# A nanobody against a Streptomyces SCP2 domain

An exposed isoleucine on a helix marked the site where a nanobody (VHH) was modelled against its target, an SCP2 domain-containing protein from an unclassified Streptomyces. Beside this nonpolar side chain ran a strand that offered backbone hydrogen-bonding groups and acidic side chains, followed by another helix.

Target sequence: MRLLSEEWLAERLRLGSALPVVPGATAVVQHEVHGDAGPARYFDDIREGRLTDSRLGVHPTPHAVIRYQRSVELAMLCGEIDAVSGVISGRITVEGDLNRLLPLVSVLQTPAAIEVLRQLNAVTSD

Starting nanobody sequence: QVQLVESGGGLVQAGGSLRLSCGASGTITFVLIMGWYRQASGKQRELVASILKDGYAYYADSVKGRFTISRDNAKNTVYLQMNSLKPEDTAVYYCKASIVTGGYLRTYWGQGTQVTVSS

Co-folded model of the target and the binder:
């Protein structure tokens, strides 16, 4: 599956919909992924730690926006960077509602979320 | 409204030192991350160093051992001590901060300060 294609997002959604419940981890997150062909945009609708929708495009009312280069998406899939290390090193920029963002850190640190990335990486082509 | 103001840039000979500072002003609950980026002519902007509210610092490999980042949380100010400067350090240096105001995290950039290192 090509990175950031509709097919890739559909598989990502399928895997992420099976994550364990994390109470209060509810947010719409807009992604802006920059590359040679300009920015690719997709959003995640996360409810109680589970991905309930994820599509290409711009959500009209996101709770948060995260911005990074295409190479960072690939690095996160293969485990070279996690989200926290990406933010600290400035490779990932985050803006948004702090009360919505903080519970998402708990989701990202679960073994199930790490396994979603591994499974998705196995089917991703750049 | 939040503003970042850089100072301390200038012209210096190779081997010399400069100290940059950047103050955040306005309505601020707290400053989560402050850092310095630089952009040399014809190049992409790159991270130099960043520092968390708790004092944890990250450095680009090209500046480790020569540059030191620090912050004064009471003044919402970040400092970059640049020692053993080289001509390749010549760039516009930008302050960047991730700041919480009214429960919302936003990113702010300064206007930049020029650092020129002559050989």
């Amino acid at each position: 599956m090509r990175l950031l294609s509709e097919e890739w997002l559909a598989e990502r959604l399928r895997l992420g919909s099976a994550l364990p419940v994390v109470p209060g981890a509810t947010a719409v997150v807009q992604h802006e992924v920059h590359g040679d062909a300009g920015p690719a945009r997709y959003f995640d609708d996360i409810r109680e730690g589970r991905l309930t929708d994820s599509r290409l495009g711009v959500h009209p009312t996101p709770h948060a926006v995260i911005r990074y280069q295409r190479s960072v998406e690939l690095a996160m899939l293969c485990g070279e960077i996690d989200a926290v290390s990406g933010v600290i090193s400035g490779r990932i920029t985050v803006e948004g509602d702090l009360n919505r963002l903080l519970p998402l850190v708990s989701v990202l640190q679960t073994p199930a979320a790490i396994e979603v990335l591994r499974q998705l990486n196995a089917v991703t082509s750049d | 409204q939040v503003q970042l103001v850089e100072s301390g840039g200038g012209l210096v000979q190779a081997g010399g030192s400069l100290r940059l500072s950047c103050g955040a002003s306005g309505t601020i609950t707290f400053v989560l991350i402050m850092g310095w980026y630089r952009q040399a002519s014809g190049k992409q902007r790159e991270l130099v160093a960043s520092i968390l509210k708790d004092g944890y610092a990250y450095y680009a490999d090209s500046v480790k051992g020569r540059f030191t980042i620090s912050r004064d949380n009471a003044k919402n100010t970040v400092y970059l001590q640049m020692n053993s400067l080289k001509p390749e350090d010549t760039a516009v240096y930008y302050c960047k901060a991730s700041i919480v105001t009214g429960g919302y995290l936003r990113t702010y950039w300064g206007q930049g300060t020029q650092v020129t290192v002559s050989s």

All structures and outcomes described here came from computation, and none was checked by experiment. Residues are numbered sequentially along each chain, without an antibody numbering scheme.

The isoleucine was target Ile88. In the starting design, the binder's CDR2 gathered around it and target Ser89, while CDR1 reached target Val87. CDR3 lay along target residues Thr93 to Leu98. Each variant added one mutation to the best design so far and was compared with that design.

## CDR1 at the helix and CDR3 along the strand

The CDR1 mutation p.Ile33Gly gave a much poorer predicted binder. Binder Ile33 had rested against target Val87, but with glycine the complex could not be modelled reliably. Removing the side chain probably took away nonpolar support for the helix and may also have loosened the loop.

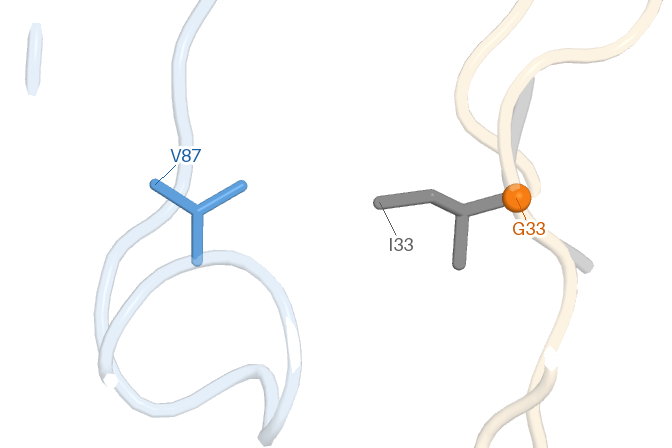
Binder mutation p.Ile33Gly beside target Val87, with the old side chain in gray, the new one in orange and target residues in blue. The close-ups each come from a single predicted structure, whose polar contacts are dashed; the text follows the consensus of the predictions, so the two can differ.

In CDR3, p.Leu105Ile was predicted to weaken binding greatly. Binder Leu105 had contacted target Val94 and shared a main-chain hydrogen bond with target Gly96. The variant had no dependable placement on the target. Isoleucine has the same atoms as leucine but branches next to the backbone, so the result suggested that shape mattered here as well as hydrophobicity.

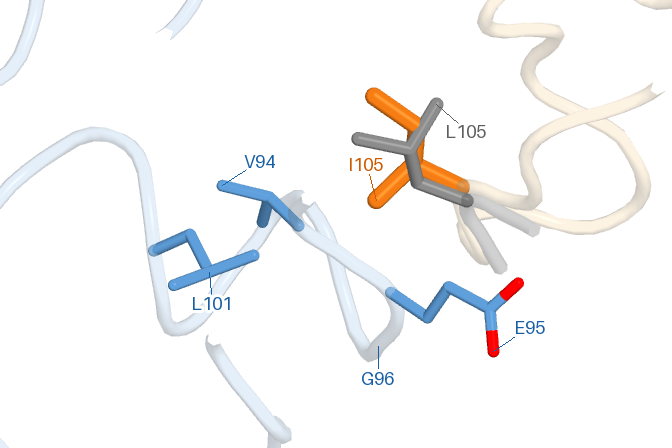
Binder mutation p.Leu105Ile with target Val94, Glu95, Gly96 and Leu101.

At the same position, p.Leu105Arg also made a far poorer predicted binder. No trustworthy arrangement emerged to show what became of the contacts with target Val94 and Gly96. A long, charged side chain was plausibly ill suited to the nonpolar spot beside the valine, where it would have had to give up water.

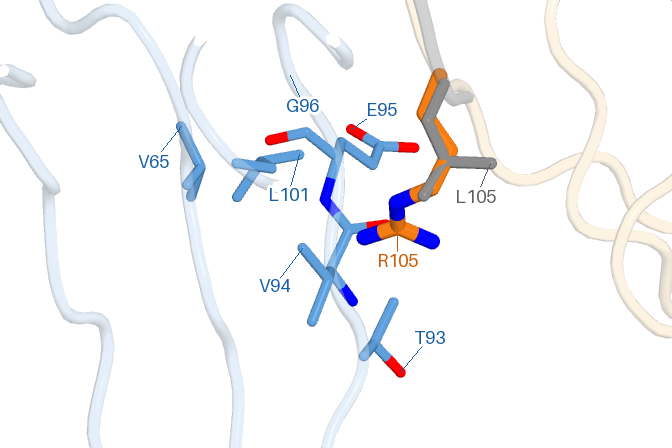
The p.Leu105Arg variant laid onto the earlier design's pose, with target Val65, Thr93, Val94, Glu95, Gly96 and Leu101.

The neighbouring mutation p.Tyr104Leu was predicted to diminish binding. Binder Tyr104 had lain across target Gly96 and Asp97, whereas leucine reached only Asp97. Binder Thr107 also lost its contact with target Thr93. A glycine leaves the backbone of a strand exposed, and a flat ring probably covered that surface better than a branched aliphatic group did.

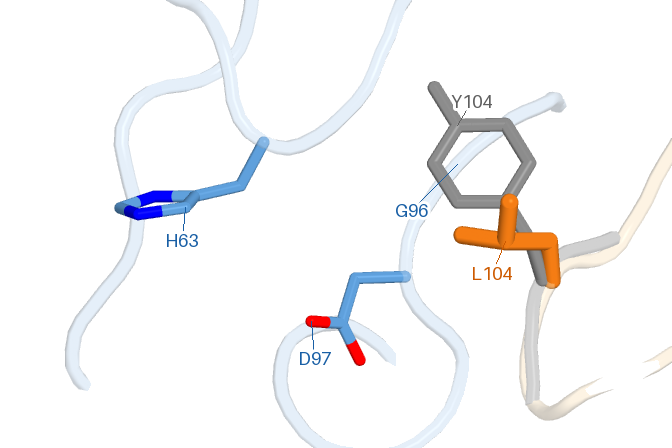
Binder mutation p.Tyr104Leu near target His63, Gly96 and Asp97.

## CDR2 around target Ile88

With p.Tyr56Trp, predicted binding stayed about the same, and the mutation was not carried forward. Tryptophan leaned on target Ile88 just as binder Tyr56 had. Either ring could supply a nonpolar face for the isoleucine, and the larger one apparently added nothing useful.

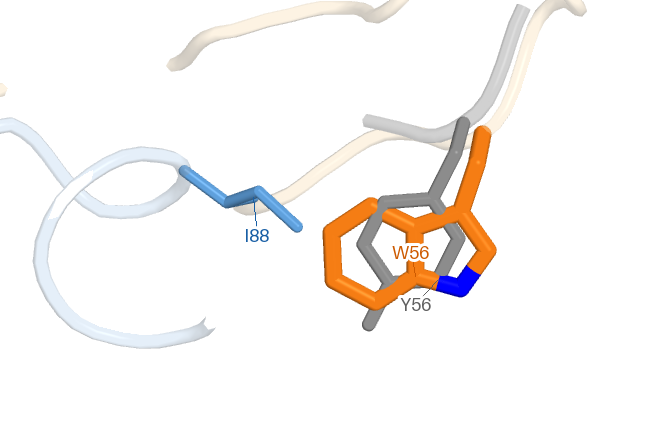
Binder mutation p.Tyr56Trp beside target Ile88.

The mutation p.Ser50Trp was predicted to weaken binding severely. The hydroxyl of binder Ser50 had formed a hydrogen bond with the backbone of target Ile88, and the tryptophan variant could not be positioned with confidence. The bulky ring probably obstructed the close approach of the helix, although the effects of adding bulk and losing the hydroxyl could not be separated.

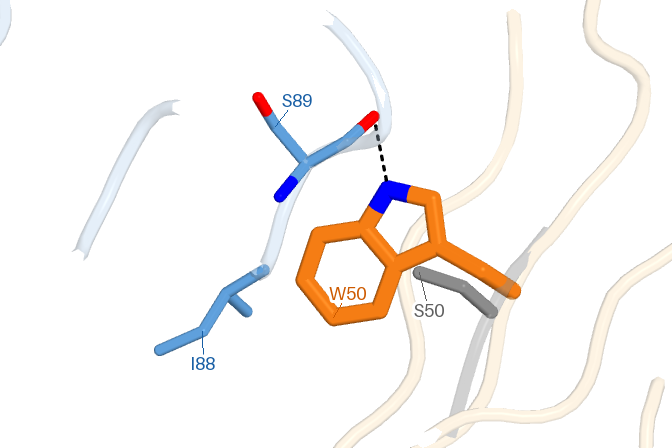
Binder mutation p.Ser50Trp with target Ile88 and Ser89.

## CDR3 over target Gly96

A much poorer predicted binder resulted from p.Tyr104Ser. The tyrosine had covered target Gly96 and Asp97, whereas serine left the binding arrangement uncertain. Serine retained a hydroxyl but little else, and it fared worse than leucine had. This suggested that binder position 104 needed a broad, largely nonpolar surface.

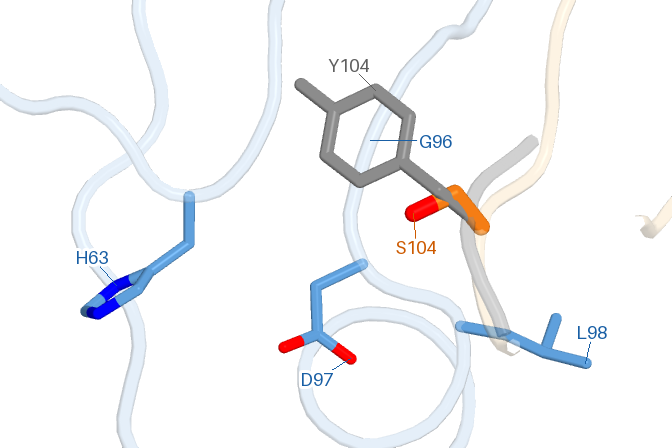
Binder mutation p.Tyr104Ser with target His63, Gly96, Asp97 and Leu98.

Next to it, p.Leu105Gly was predicted to diminish binding sharply. Glycine could in principle have kept the main-chain hydrogen bond with target Gly96, but it had no side chain to set against target Val94, and no reliable complex was obtained. The leucine may therefore have helped to hold the CDR3 backbone in register with the strand. The starting sequence remained the best design so far.

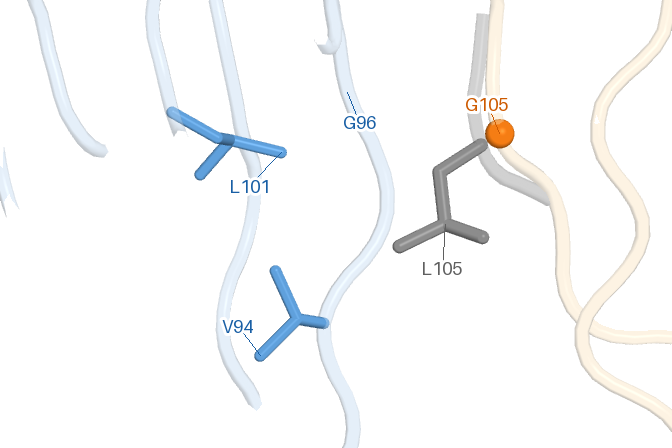
The p.Leu105Gly variant laid onto the earlier design's pose, with target Val94, Gly96 and Leu101.

## CDR1 and CDR2 against the helix

The CDR1 mutation p.Ile33Leu gave a better predicted binder and was carried forward. Binder Ile33 had sat against target Val87, while leucine only grazed Val87 and Ile88. Nearby, binder Tyr58 gained a contact with target Ile88. Since the direct contact became lighter, the benefit may have come from letting the helix settle against CDR2. Taken with the glycine variant, this implied that position 33 needed some nonpolar bulk, and that its shape mattered.

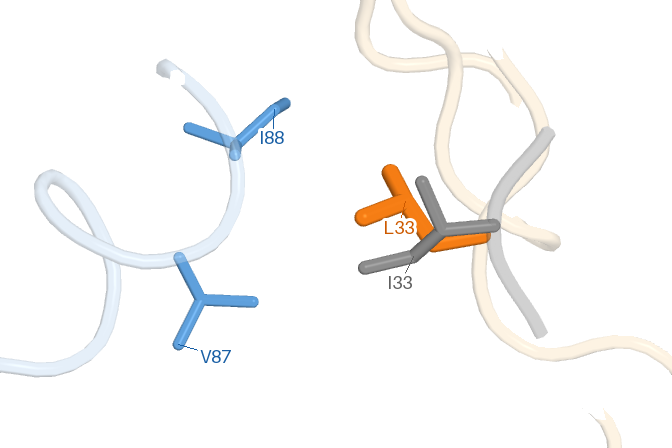
Binder mutation p.Ile33Leu beside target Val87 and Ile88.

Added to the Leu33 design, the CDR2 mutation p.Tyr58Arg was predicted to weaken binding. Arginine touched target Ile88 and Ser89 as the tyrosine had, so the contacts alone did not explain the loss. A rigid ring may have suited this uncharged patch better than a flexible, charged chain.

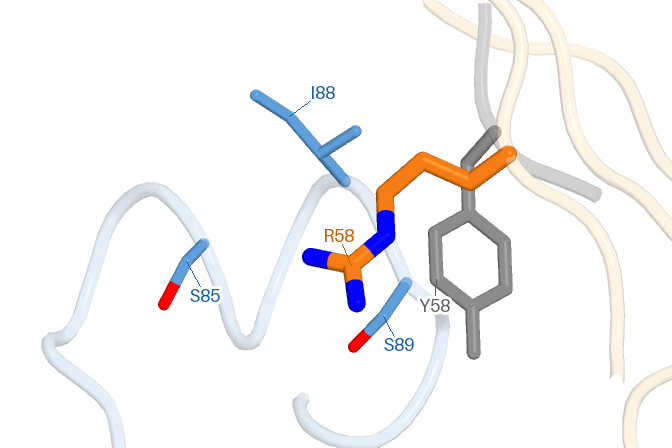
Binder mutation p.Tyr58Arg with target Ser85, Ile88 and Ser89.

## CDR3 from target Thr93 to Asn99

The CDR3 variant p.Val100Ile was a far poorer predicted binder. Both valine and isoleucine contacted target Leu98, but the surrounding interface changed. Binder Phe30 lost the contact it made with Leu98 in the best design so far, and binder Tyr58 parted from target Ile88. A new hydrogen bond from binder Tyr37 to the backbone of target Gly90 did not make up the difference. The extra methylene group may have crowded a snug fit and shifted the nanobody on the target.

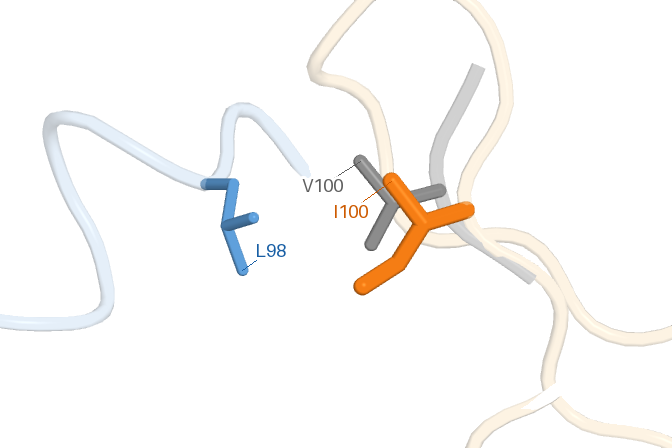
Binder mutation p.Val100Ile beside target Leu98.

Further along CDR3, p.Thr107Asp was predicted to strengthen binding, and it joined Leu33 in the best design so far. Binder Thr107 had used its backbone to hydrogen-bond with target Glu95. Aspartate gave up that bond and only brushed target Thr93 and Val94, while binder Tyr104 now lay against Glu95 and formed a hydrogen bond with it. An acid placed near a glutamate would ordinarily repel it. The gain was therefore probably indirect, perhaps arising from a rearrangement that brought Glu95 toward the tyrosine.

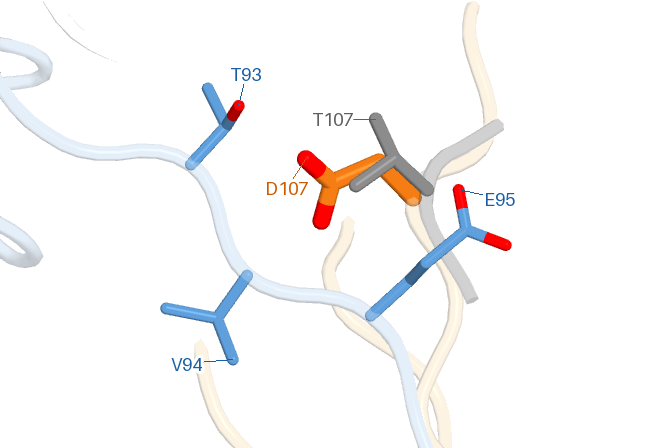
Binder mutation p.Thr107Asp with target Thr93, Val94 and Glu95.

Introducing p.Gly103Lys into that design produced a poorer predicted binder. Lysine preserved the main-chain hydrogen bond between binder position 103 and target Leu98, and it added a contact with target Asn99. These contacts did not account for the decline. Confining a long, charged side chain may have cost more than the added contact returned.

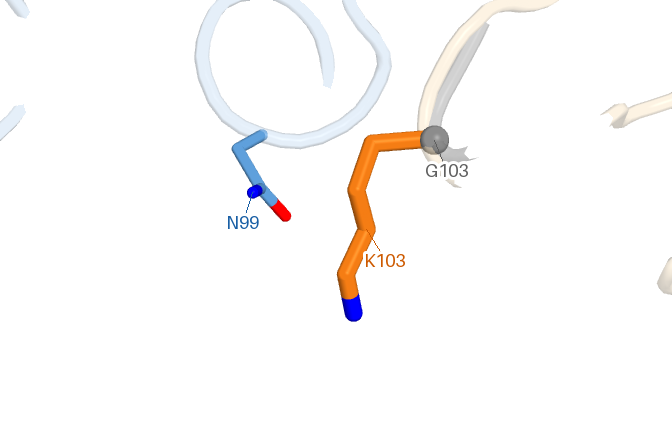
Binder mutation p.Gly103Lys beside target Asn99.

The mutation p.Tyr104Gln was predicted to diminish binding greatly. Binder Tyr104 had covered target Glu95 and Gly96 and hydrogen-bonded with Glu95. Glutamine instead lay against target Asp97 and bonded to its backbone. Meanwhile, binder Asp107 gained a backbone hydrogen bond to Glu95, but their negative charges came close together. Losing the ring thus seemed to carry a double cost, with less cover for the strand and a repulsion that the tyrosine may have kept in check.

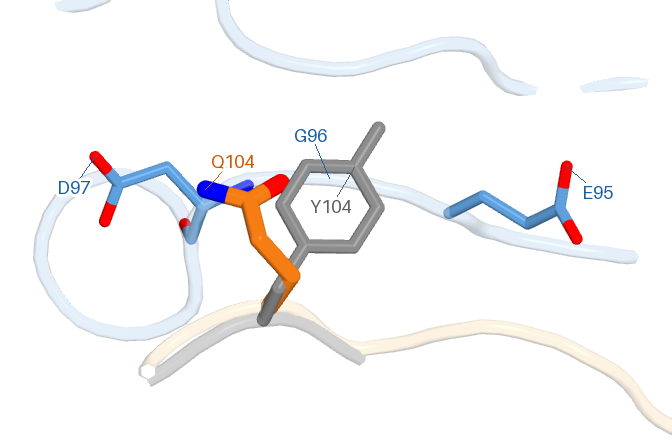
Binder mutation p.Tyr104Gln with target Glu95, Gly96 and Asp97.

When p.Leu105Ile was made in the design carrying Leu33 and Asp107, it was predicted to weaken binding. The main-chain hydrogen bond with target Gly96 survived, and binder Arg106 gained a contact with target Glu95, so the contacts offered no clear cause. The loss was milder than it had been in the starting design. In both settings, however, a branch close to the backbone appeared to fit less well than leucine.

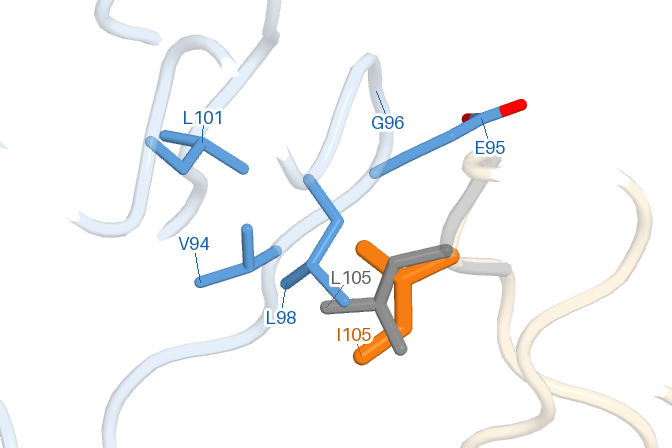
Binder mutation p.Leu105Ile with target Val94, Glu95, Gly96, Leu98 and Leu101.

The mutation p.Gly103Ser was predicted to boost binding and was kept. Serine made the same main-chain hydrogen bond with target Leu98 as glycine had, and no new contact explained the gain. Serine restricts the backbone more than glycine does, so it may have steadied the loop without the length and charge that lysine had brought.

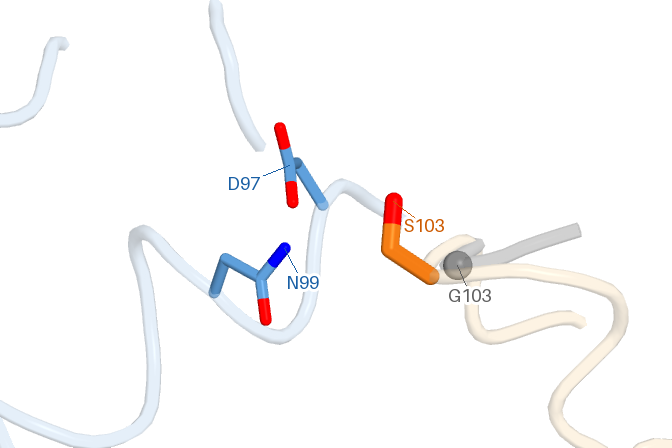
Binder mutation p.Gly103Ser near target Asp97 and Asn99.

## CDR2 beside the helix

In the design carrying Leu33, Ser103 and Asp107, p.Tyr56Leu left predicted binding essentially unchanged and was not adopted. Leucine met target Ile88 as the tyrosine had. Together with the tryptophan variant, this suggested that a sizeable nonpolar surface sufficed at binder position 56, whether aromatic or aliphatic.

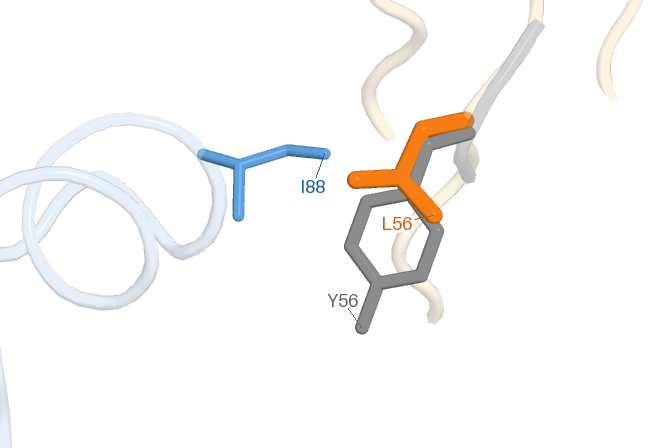
Binder mutation p.Tyr56Leu beside target Ile88.

## The whole interface

The best design overall combined p.Ile33Leu, p.Gly103Ser and p.Thr107Asp. It was a far better predicted binder than the starting nanobody, and its interface was modelled with confidence.

Final nanobody sequence: QVQLVESGGGLVQAGGSLRLSCGASGTITFVLLMGWYRQASGKQRELVASILKDGYAYYADSVKGRFTISRDNAKNTVYLQMNSLKPEDTAVYYCKASIVTGSYLRDYWGQGTQVTVSS

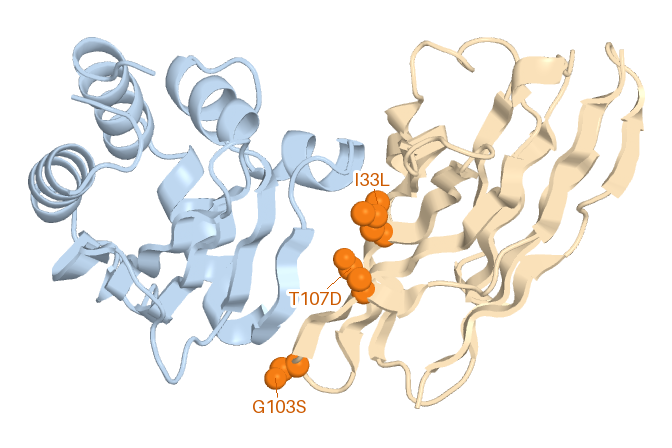
The whole final complex, with the target in pale blue, the binder in pale orange and the side chains that differ from the start as orange spheres.

At the helix bearing target Ile88 and Ser89, the predictions favored a largely nonpolar cradle formed by binder Leu47 of the framework and Leu52, Tyr56 and Tyr58 of CDR2. Within it, the small Ser50 bonded to the target backbone. Binder position 56 accepted tyrosine, tryptophan or leucine, whereas position 58 preferred tyrosine to arginine. Leucine was the best residue tried at position 33, despite making little direct contact.

Along the strand and the helix after it, the predictions favored a CDR3 that paired its backbone with the target's, joining binder Ser103 to target Leu98 and binder Leu105 to target Gly96. The preferred binder side chains were leucine at 105 against target Val94, tyrosine at 104 over target Glu95 and Gly96, and a compact valine at 100, which shared target Leu98 with binder Phe30. Target Glu95 received a hydrogen bond from binder Tyr104 and formed a salt bridge with binder Arg106, while aspartate at binder position 107 seemed to help indirectly.

The changes to avoid in the binder, according to the predictions, were glycine at 33, a bulky ring at 50, a larger branched side chain at 100, long positive side chains at 58 or 103, loss of the ring at 104, and isoleucine, arginine or glycine in place of Leu105.